# Side-chain replacements in a minibinder against a Holospora protein

The target is a NusB/RsmB/TIM44 domain-containing protein from Holospora.

Target sequence: MNLPSSFCPSLKKKEFSSRSVARALSIQCVFMLDYPEHNMEMFLFPIVKSRTHALFCDNETYSLDVEFAQSIIFGVKEHKIALQDSIQTGLLKLRTLSLLEEVTKSILLCGAWELKYALQNPIAVILYEYVQWAKHFLPEEGGYGFVHGVLDNIRPLLRSEI

Starting binder: GKKYVQLFYNQKKDEAFAKIYDEDGKLIETLPVKVYPDPKNPKDKILEFEFKGKTYKVRIDKKGRIYLEDGLPVPPTPRDKDGKFNLSTQIN

Co-folded model of the target and the binder:
């Protein structure tokens, strides 16, 4: 591999911004909130120390906005019940939240948190980002369409207009 | 000191390898990883490697969730088009 001063920018140097990487990390950590904390600490130690995240490729690491990830993770933890209620409303009685696949729930929680509390972040960006990550986390199940539909249903509830 | 493994798995080819790093992030070693069906649950896969005489195993269930030897799940891993992913965790 001859990549002079490269960090895999030869294909797309802006494929994942540091905030986009933070969203992926937040999905992983929100999943882990229901498990012993030491598992998350072991997972996070090298990532936080380096402020980078290796998503899929053995030769690629991506810069990570640690502070943004912390905001999402702690925000979901603090507001989990309210976010779950919003997601349940977005399911339109077709599904029960407790029956959803756990990774799907984590994606929805992070997306709902941004919609409700990160008002400076454009709605279109939030929806695009979490559907994109759903494609990577749920590639074989077609689950990204489901994530899109639920987030789109709850956006008027969380980003209401007069 | 502390060591970290980054485990790579290609789902389409059913192939894996591992990279071992020291606590400063320096690559120490790249190791082969065996991939085989779990004898107790044939729909699951075992990824196995050896480092400094010690055997490490990770189980992947049919939904792609990853479990350490203590049975607890690890964070979900995003995958690219070929089903490739990596997992970073601490080892002794």
């Amino acid at each position: 591999m001859n990549l002079p001063s490269s960090f895999c920018p030869s294909l797309k140097k802006k494929e994942f911004s540091s905030r986009s990487v933070a969203r992926a990390l937040s999905i992983q950590c929100v999943f882990m909130l229901d498990y012993p904390e030491h598992n998350m600490e072991m997972f996070l130690f090298p990532i936080v120390k380096s402020r980078t995240h290796a998503l899929f490729c053995d030769n690629e690491t991506y810069s990570l906005d640690v502070e943004f990830a912390q905001s999402i993770i702690f925000g979901v933890k603090e507001h989990k019940i309210a976010l779950q209620d919003s997601i349940q409303t977005g399911l339109l009685k077709l599904r029960t939240l407790s029956l959803l696949e756990e990774v799907t729930k984590s994606i929805l929680l992070c997306g709902a948190w941004e919609l409700k509390y990160a008002l400076q972040n454009p709605i279109a960006v939030i929806l695009y980002e979490y559907v994109q990550w759903a494609k990577h986390f749920l590639p074989e199940e077609g689950g990204y369409g489901f994530v899109h539909g639920v987030l789109d249903n709850i956006r008027p509830l969380l980003r209401s207009e007069i | 000191g502390k060591k970290y493994v980054q485990l790579f798995y290609n789902q389409k080819k059913d192939e894996a390898f591992a990279k071992i790093y020291d606590e400063d992030g320096k690559l120490i070693e790249t190791l082969p990883v065996k991939v085989y069906p779990d004898p107790k649950n044939p729909k699951d896969k075992i990824l196995e490697f050896e480092f400094k005489g010690k055997t490490y195993k990770v189980r992947i269930d049919k939904k792609g969730r990853i479990y350490l030897e203590d049975g607890l799940p690890v964070p979900p891993t995003p995958r690219d088009k070929d089903g490739k992913f990596n997992l970073s965790t601490q080892i002794n």

Every structure and outcome here is a computed prediction, not an experimental measurement.

## Y4E and P78E

Problem: In the starting binder, our first working design, Y4 on strand 1 grazes target F45, and loop residue P78 rests against target F56, H136 and F137. Say whether glutamate at both positions raises predicted binding.

Solution: It doesn't; it lowers it. The mutant cannot be placed reliably on the target. Charge probably suits these aromatic surroundings poorly, though neither replacement is tested alone.

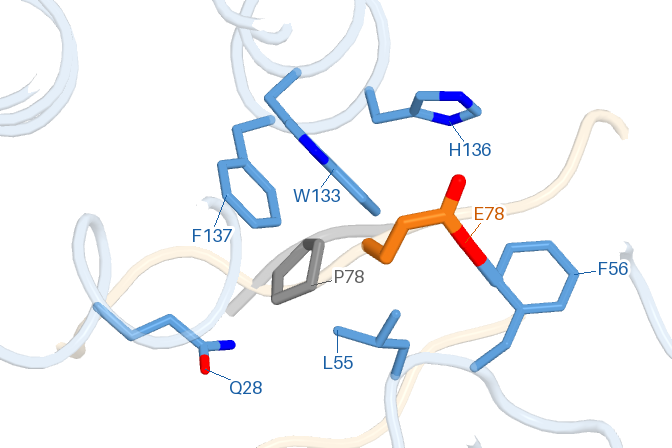
P78E near target F56, W133, H136 and F137, with the old side chain gray, the new one orange and target residues blue. In every panel, a dashed line is a polar contact in that particular model; some don't hold up in repeat predictions, and the text doesn't count them.

## F17L and F85Y

Problem: Binder F17 on strand 2 brushes target D58, and F85 on strand 8 brushes target F56. Would the F17L/F85Y mutant bind better or worse than the working design?

Solution: Worse, by prediction, and its position is uncertain. Such light contacts hardly explain this; either phenylalanine may support the binder's own fold.

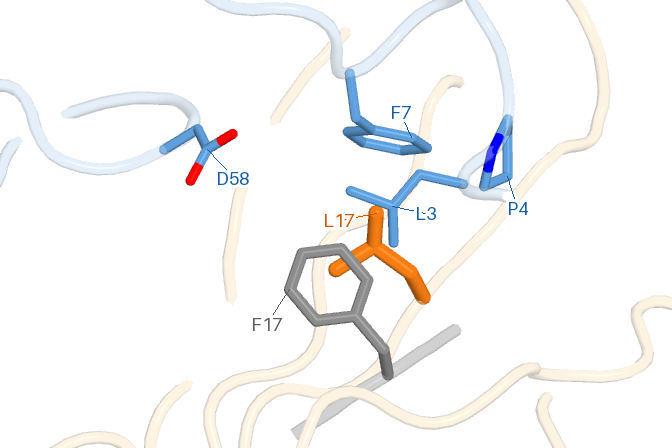
F17L beside target L3, P4, F7 and D58.

## F17M and R79L

Problem: Binder F17 skims target D58, while loop residue R79 hydrogen-bonds through its backbone to target H136. Is the F17M/R79L mutant at least as good as the working design?

Solution: No, it is predicted to fall far short. No dependable complex emerges, and the two effects cannot be separated.

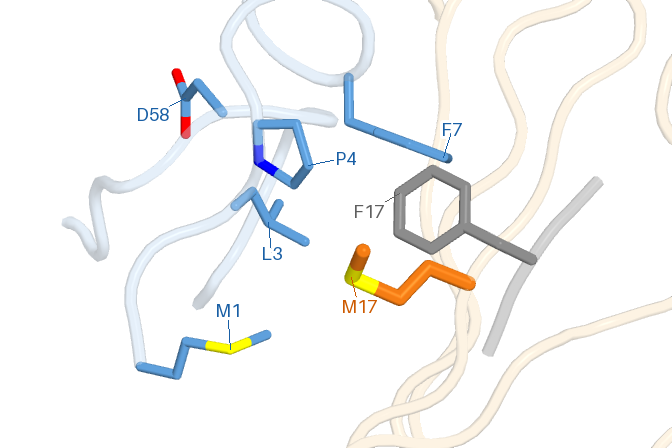
F17M beside target L3, F7 and D58.

## F8H and N86I

Problem: Binder F8 on strand 1 lies against target C57 and D58, and N86 on strand 8 hydrogen-bonds to the backbone of target L55. Say whether F8H with N86I raises predicted binding.

Solution: It doesn't; binding drops, and the docking is uncertain. Isoleucine's side chain cannot hydrogen-bond, and histidine offers less nonpolar surface than phenylalanine, so either could be responsible.

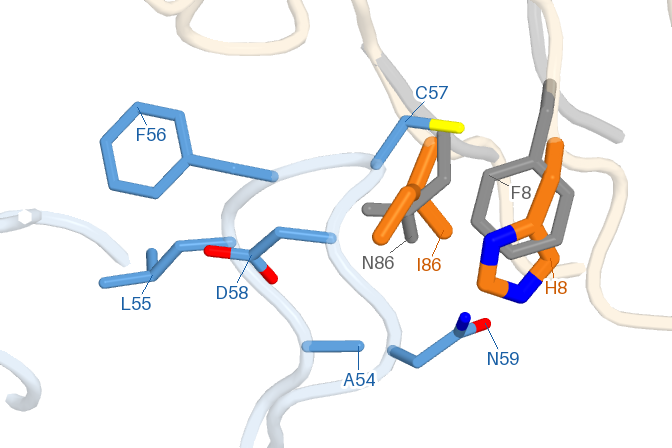
N86I and F8H along target A54 to N59.

## Y4W and S88T

Problem: Binder Y4 only just reaches target F45, as S88 on strand 8 does target F43. Would Y4W with S88T bind better or worse than the working design?

Solution: Far better, by prediction. W4 spreads across target M42, F45 and P46, while T88 merely grazes target F43 and P46. The larger ring plausibly covers this hydrophobic helix more fully, although its effect is not isolated. Both replacements are kept.

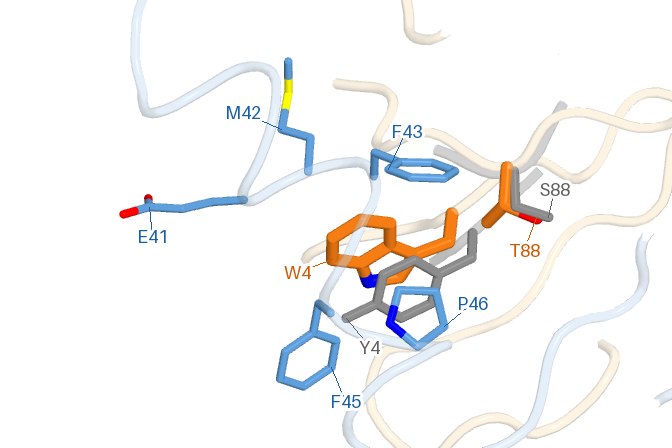
Y4W and S88T with target M42, F43, F45 and P46.

## Q6E

Problem: Binder Q6 on strand 1 lightly contacts target A54. Does Q6E at least match the working design?

Solution: No, its predicted binding falls short. The light contact remains, but binder N86 loses a hydrogen bond to the backbone of target F56. The added charge may be unwelcome near the target loop carrying D58.

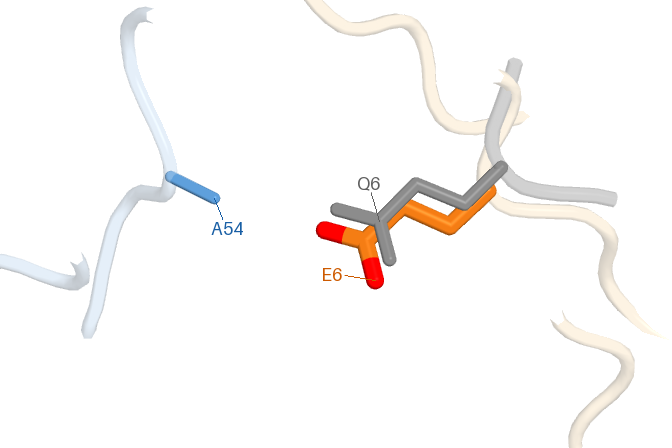
Q6E beside target A54.

## V74I and T88E

Problem: Binder loop residue V74 skims target F31 and M32, and T88 skims target F43 and P46. Say whether V74I with T88E raises predicted binding.

Solution: It doesn't; it lowers it sharply, leaving no trustworthy placement. Glutamate beside nonpolar residues is one possible cause, and crowding by isoleucine another.

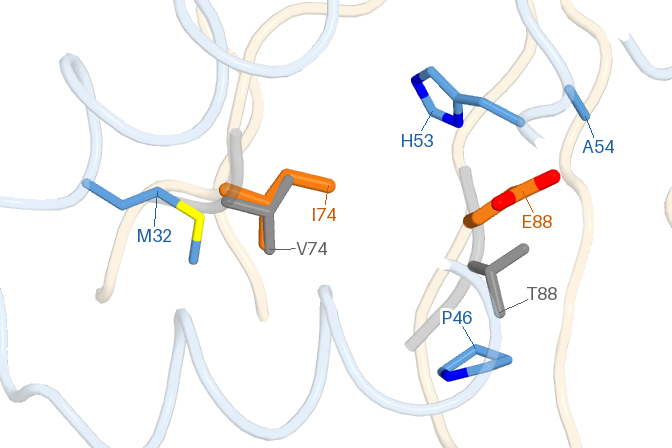
T88E and V74I with target M32, P46, H53 and A54.

## D14E and N86S

Problem: Binder D14 on strand 2 has no lasting target contact. N86 now leans on target A54 and hydrogen-bonds to the target backbone at A54 and F56. Would D14E with N86S bind better or worse than the working design?

Solution: Better, in the model. S86 bonds to the backbone of target L55 through both its backbone and its side chain, while E14 stays unengaged. Binder D24 gains a salt bridge with target K49, and T88 settles onto target P46. The shorter serine may let the backbones pair, but it is not tested alone. Both replacements carry forward.

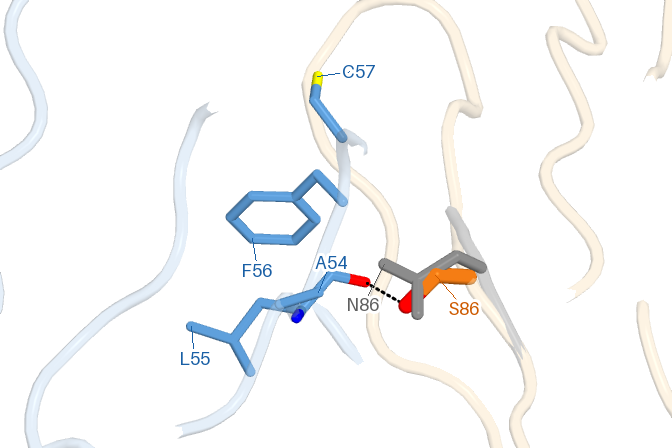
N86S beside target A54, L55, F56 and C57.

## N10F and K19I

Problem: Binder N10 on strand 1 rests on target F7, and K19 on strand 2 lies against target D58, forming a salt bridge. With the working design as the bar, does N10F with K19I clear it?

Solution: No, it is predicted to miss badly, and no reliable complex forms. Losing the salt bridge is a likely cost, though the bulky phenylalanine may contribute.

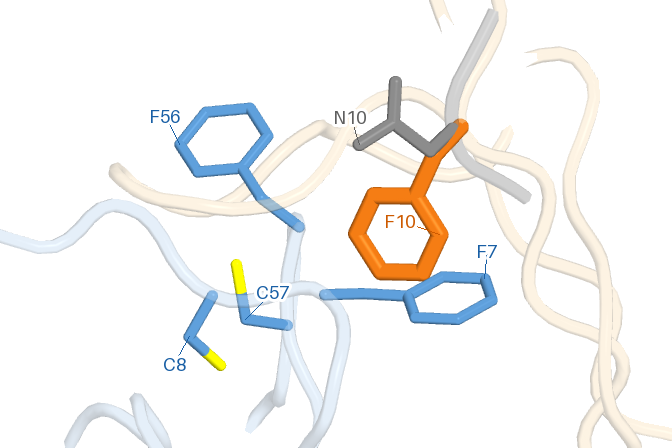
N10F, laid onto the earlier design's pose, near target F7, C8, F56 and C57.

## A16M and P78Y

Problem: Binder A16 on strand 2 grazes target F7, and P78 nestles against target W133, H136 and F137. Say whether A16M with P78Y raises predicted binding.

Solution: It doesn't; binding falls steeply. M16 finds no steady partner. Y78 keeps proline's neighbors, adds target Q28, L55 and F56, and hydrogen-bonds to target H53. However, binder K19 loses target D58, and S86 loses its backbone pairing with target L55. Tyrosine may wedge the partners apart, gaining local contacts at the expense of distant ones.

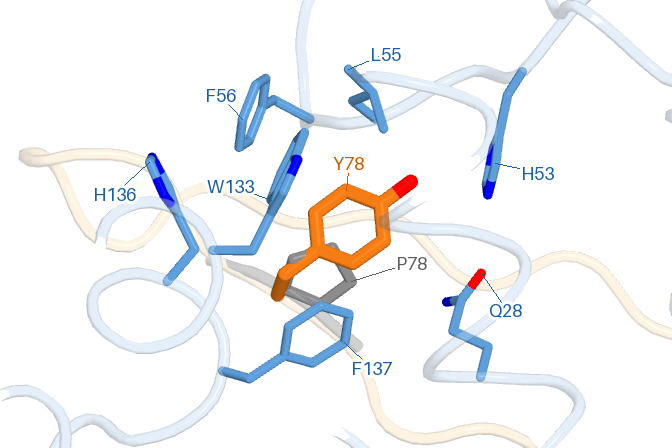
P78Y among target H53, F56, W133, H136 and F137.

## T77I and K84W

Problem: Binder loop residue T77 brushes target Q28, H136 and F137, and K84 on strand 8 lies against target C8 and C57. Would T77I with K84W bind better or worse than the working design?

Solution: Neither; predicted binding is about the same. I77 keeps the light contacts, W84 only grazes target C57, and the binder shifts. Its Q6 gains hydrogen bonds to target C57 and N59, and its K63 meets target E101, but its W4 and F8 lose packing. Gains and losses seem to cancel, and neither replacement is kept.

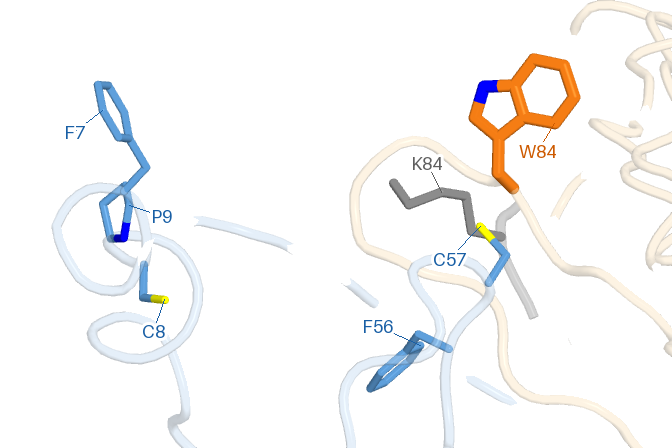
K84W near target C8, F56 and C57.

## R79W

Problem: Binder R79 holds target H136 through backbone hydrogen bonds. Is R79W at least as good as the working design?

Solution: No, it is predicted to be far weaker. W79 keeps those bonds and reaches target P139. New contacts appear at target L3, S6 and N59, but binder F8, F17 and K19 stop packing against target D58. That rearrangement may outweigh the gains.

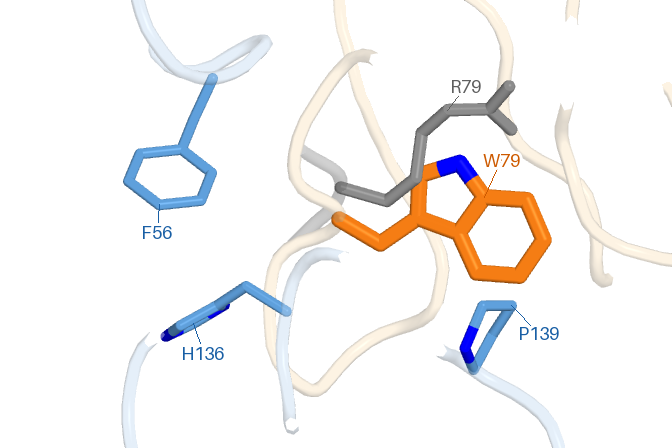
R79W with target F56, H136 and P139.

## A16E and F17M

Problem: Binder A16 skims target F7, and F17 now sits against target F7 and D58. Say whether A16E with F17M raises predicted binding.

Solution: It doesn't; it lowers it greatly, and the placement becomes unreliable. Every mutant lacking F17 fares poorly, suggesting that the ring matters, but each carries a second replacement.

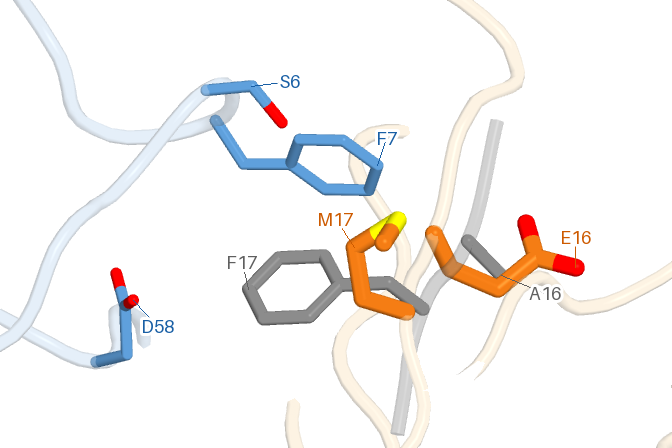
F17M and A16E, laid onto the earlier design's pose, near target S6, F7 and D58.

## T89K

Problem: Binder T89 on strand 8 makes faint contact with target M42. Would T89K bind better or worse than the working design?

Solution: Better, as computed. K89 lies against target F43, probably reaching the ring with its long hydrocarbon stem. This apparently outweighs the packing that binder F17, P75 and K84 lose with target F7, Q28 and C57, respectively. T89K joins the working design.

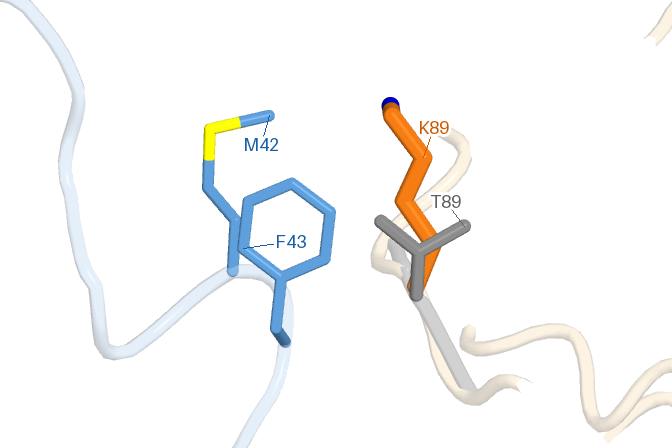
T89K beside target M42 and F43.

## Q6D and F85Y

Problem: Binder Q6 grazes target A54, and F85 grazes target L55 and F56. Does Q6D with F85Y measure up to the working design?

Solution: No, predicted binding is much poorer, with no dependable docking. An acid at position 6 and F85Y each appear in an earlier setback, so either may contribute.

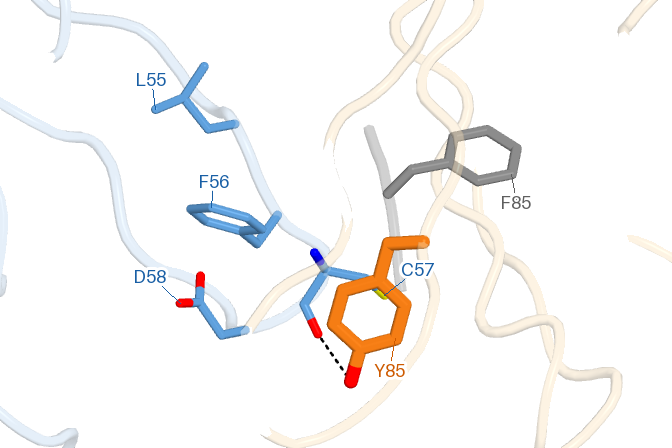
F85Y beside target L55, F56, C57 and D58.

## P76L

Problem: Binder loop residue P76 fits against target Q28, F31, V103 and F137, and its backbone hydrogen-bonds to that glutamine. Say whether P76L raises predicted binding.

Solution: It doesn't; the loss is large, and the mutant has no clear docking position. Proline probably both fits the hollow and stiffens the loop, which the larger, more flexible leucine cannot do.

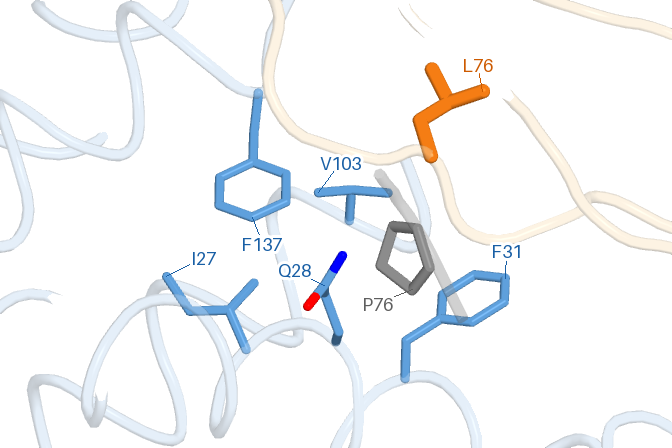
P76L among target Q28, F31, V103 and F137.

## L68Q and R79T

Problem: Binder loop residue L68 has no stable target contact, while R79 makes backbone hydrogen bonds to target H136. Does L68Q with R79T at least equal the working design?

Solution: No, it is predicted to fall far below it. Q68 brushes target N39, and T79 keeps the bonds to target H136 and adds another. These contacts do not explain the loss.

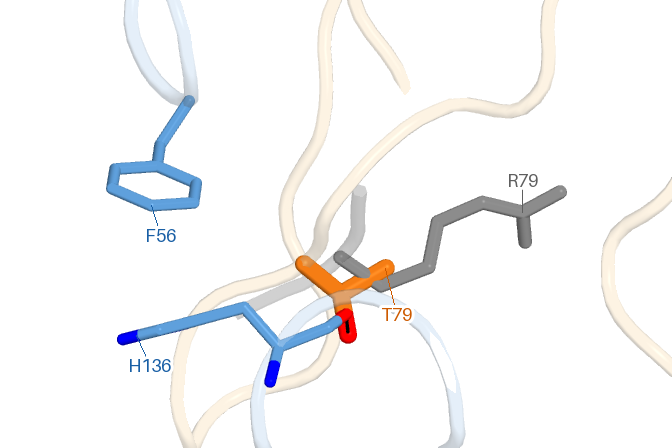
R79T beside target F56 and H136.

## What this target wants from a binder

The best design carries Y4W, D14E, N86S, S88T and T89K. It is predicted to bind far better than the start, with a confidently modelled interface.

Final sequence: GKKWVQLFYNQKKEEAFAKIYDEDGKLIETLPVKVYPDPKNPKDKILEFEFKGKTYKVRIDKKGRIYLEDGLPVPPTPRDKDGKFSLTKQIN

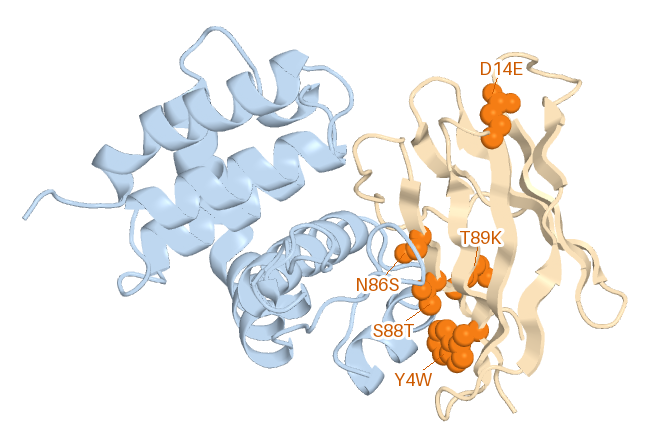
The whole final complex, with the target pale blue, the binder pale orange and side chains that differ from the start as orange spheres.

The predictions favor broad nonpolar coverage of the target helix bearing M42, F43, F45 and P46, with a large aromatic at binder position 4 and a long side chain at 89. They also favor a proline-rich binder loop, with P75 against target M32 and F43, P76 against target F31, V103 and F137, and P78 among the aromatics around target W133. Arginine remains preferred at binder position 79, although its hydrogen bonds use the backbone.

Along the target loop from A54 to D58, the favored binder has a small polar residue at 86 pairing with target L55, phenylalanines at 8, 17 and 85, and a lysine at 19 bridging to target D58.

The predictions disfavor glutamate at binder position 6, leucine at 76 and tryptophan at 79. Less certainly, paired replacements warn against charge or bulk at 78 and an acid at 88. Extra contacts at one site are a poor trade when they loosen the hold on target L55 or D58.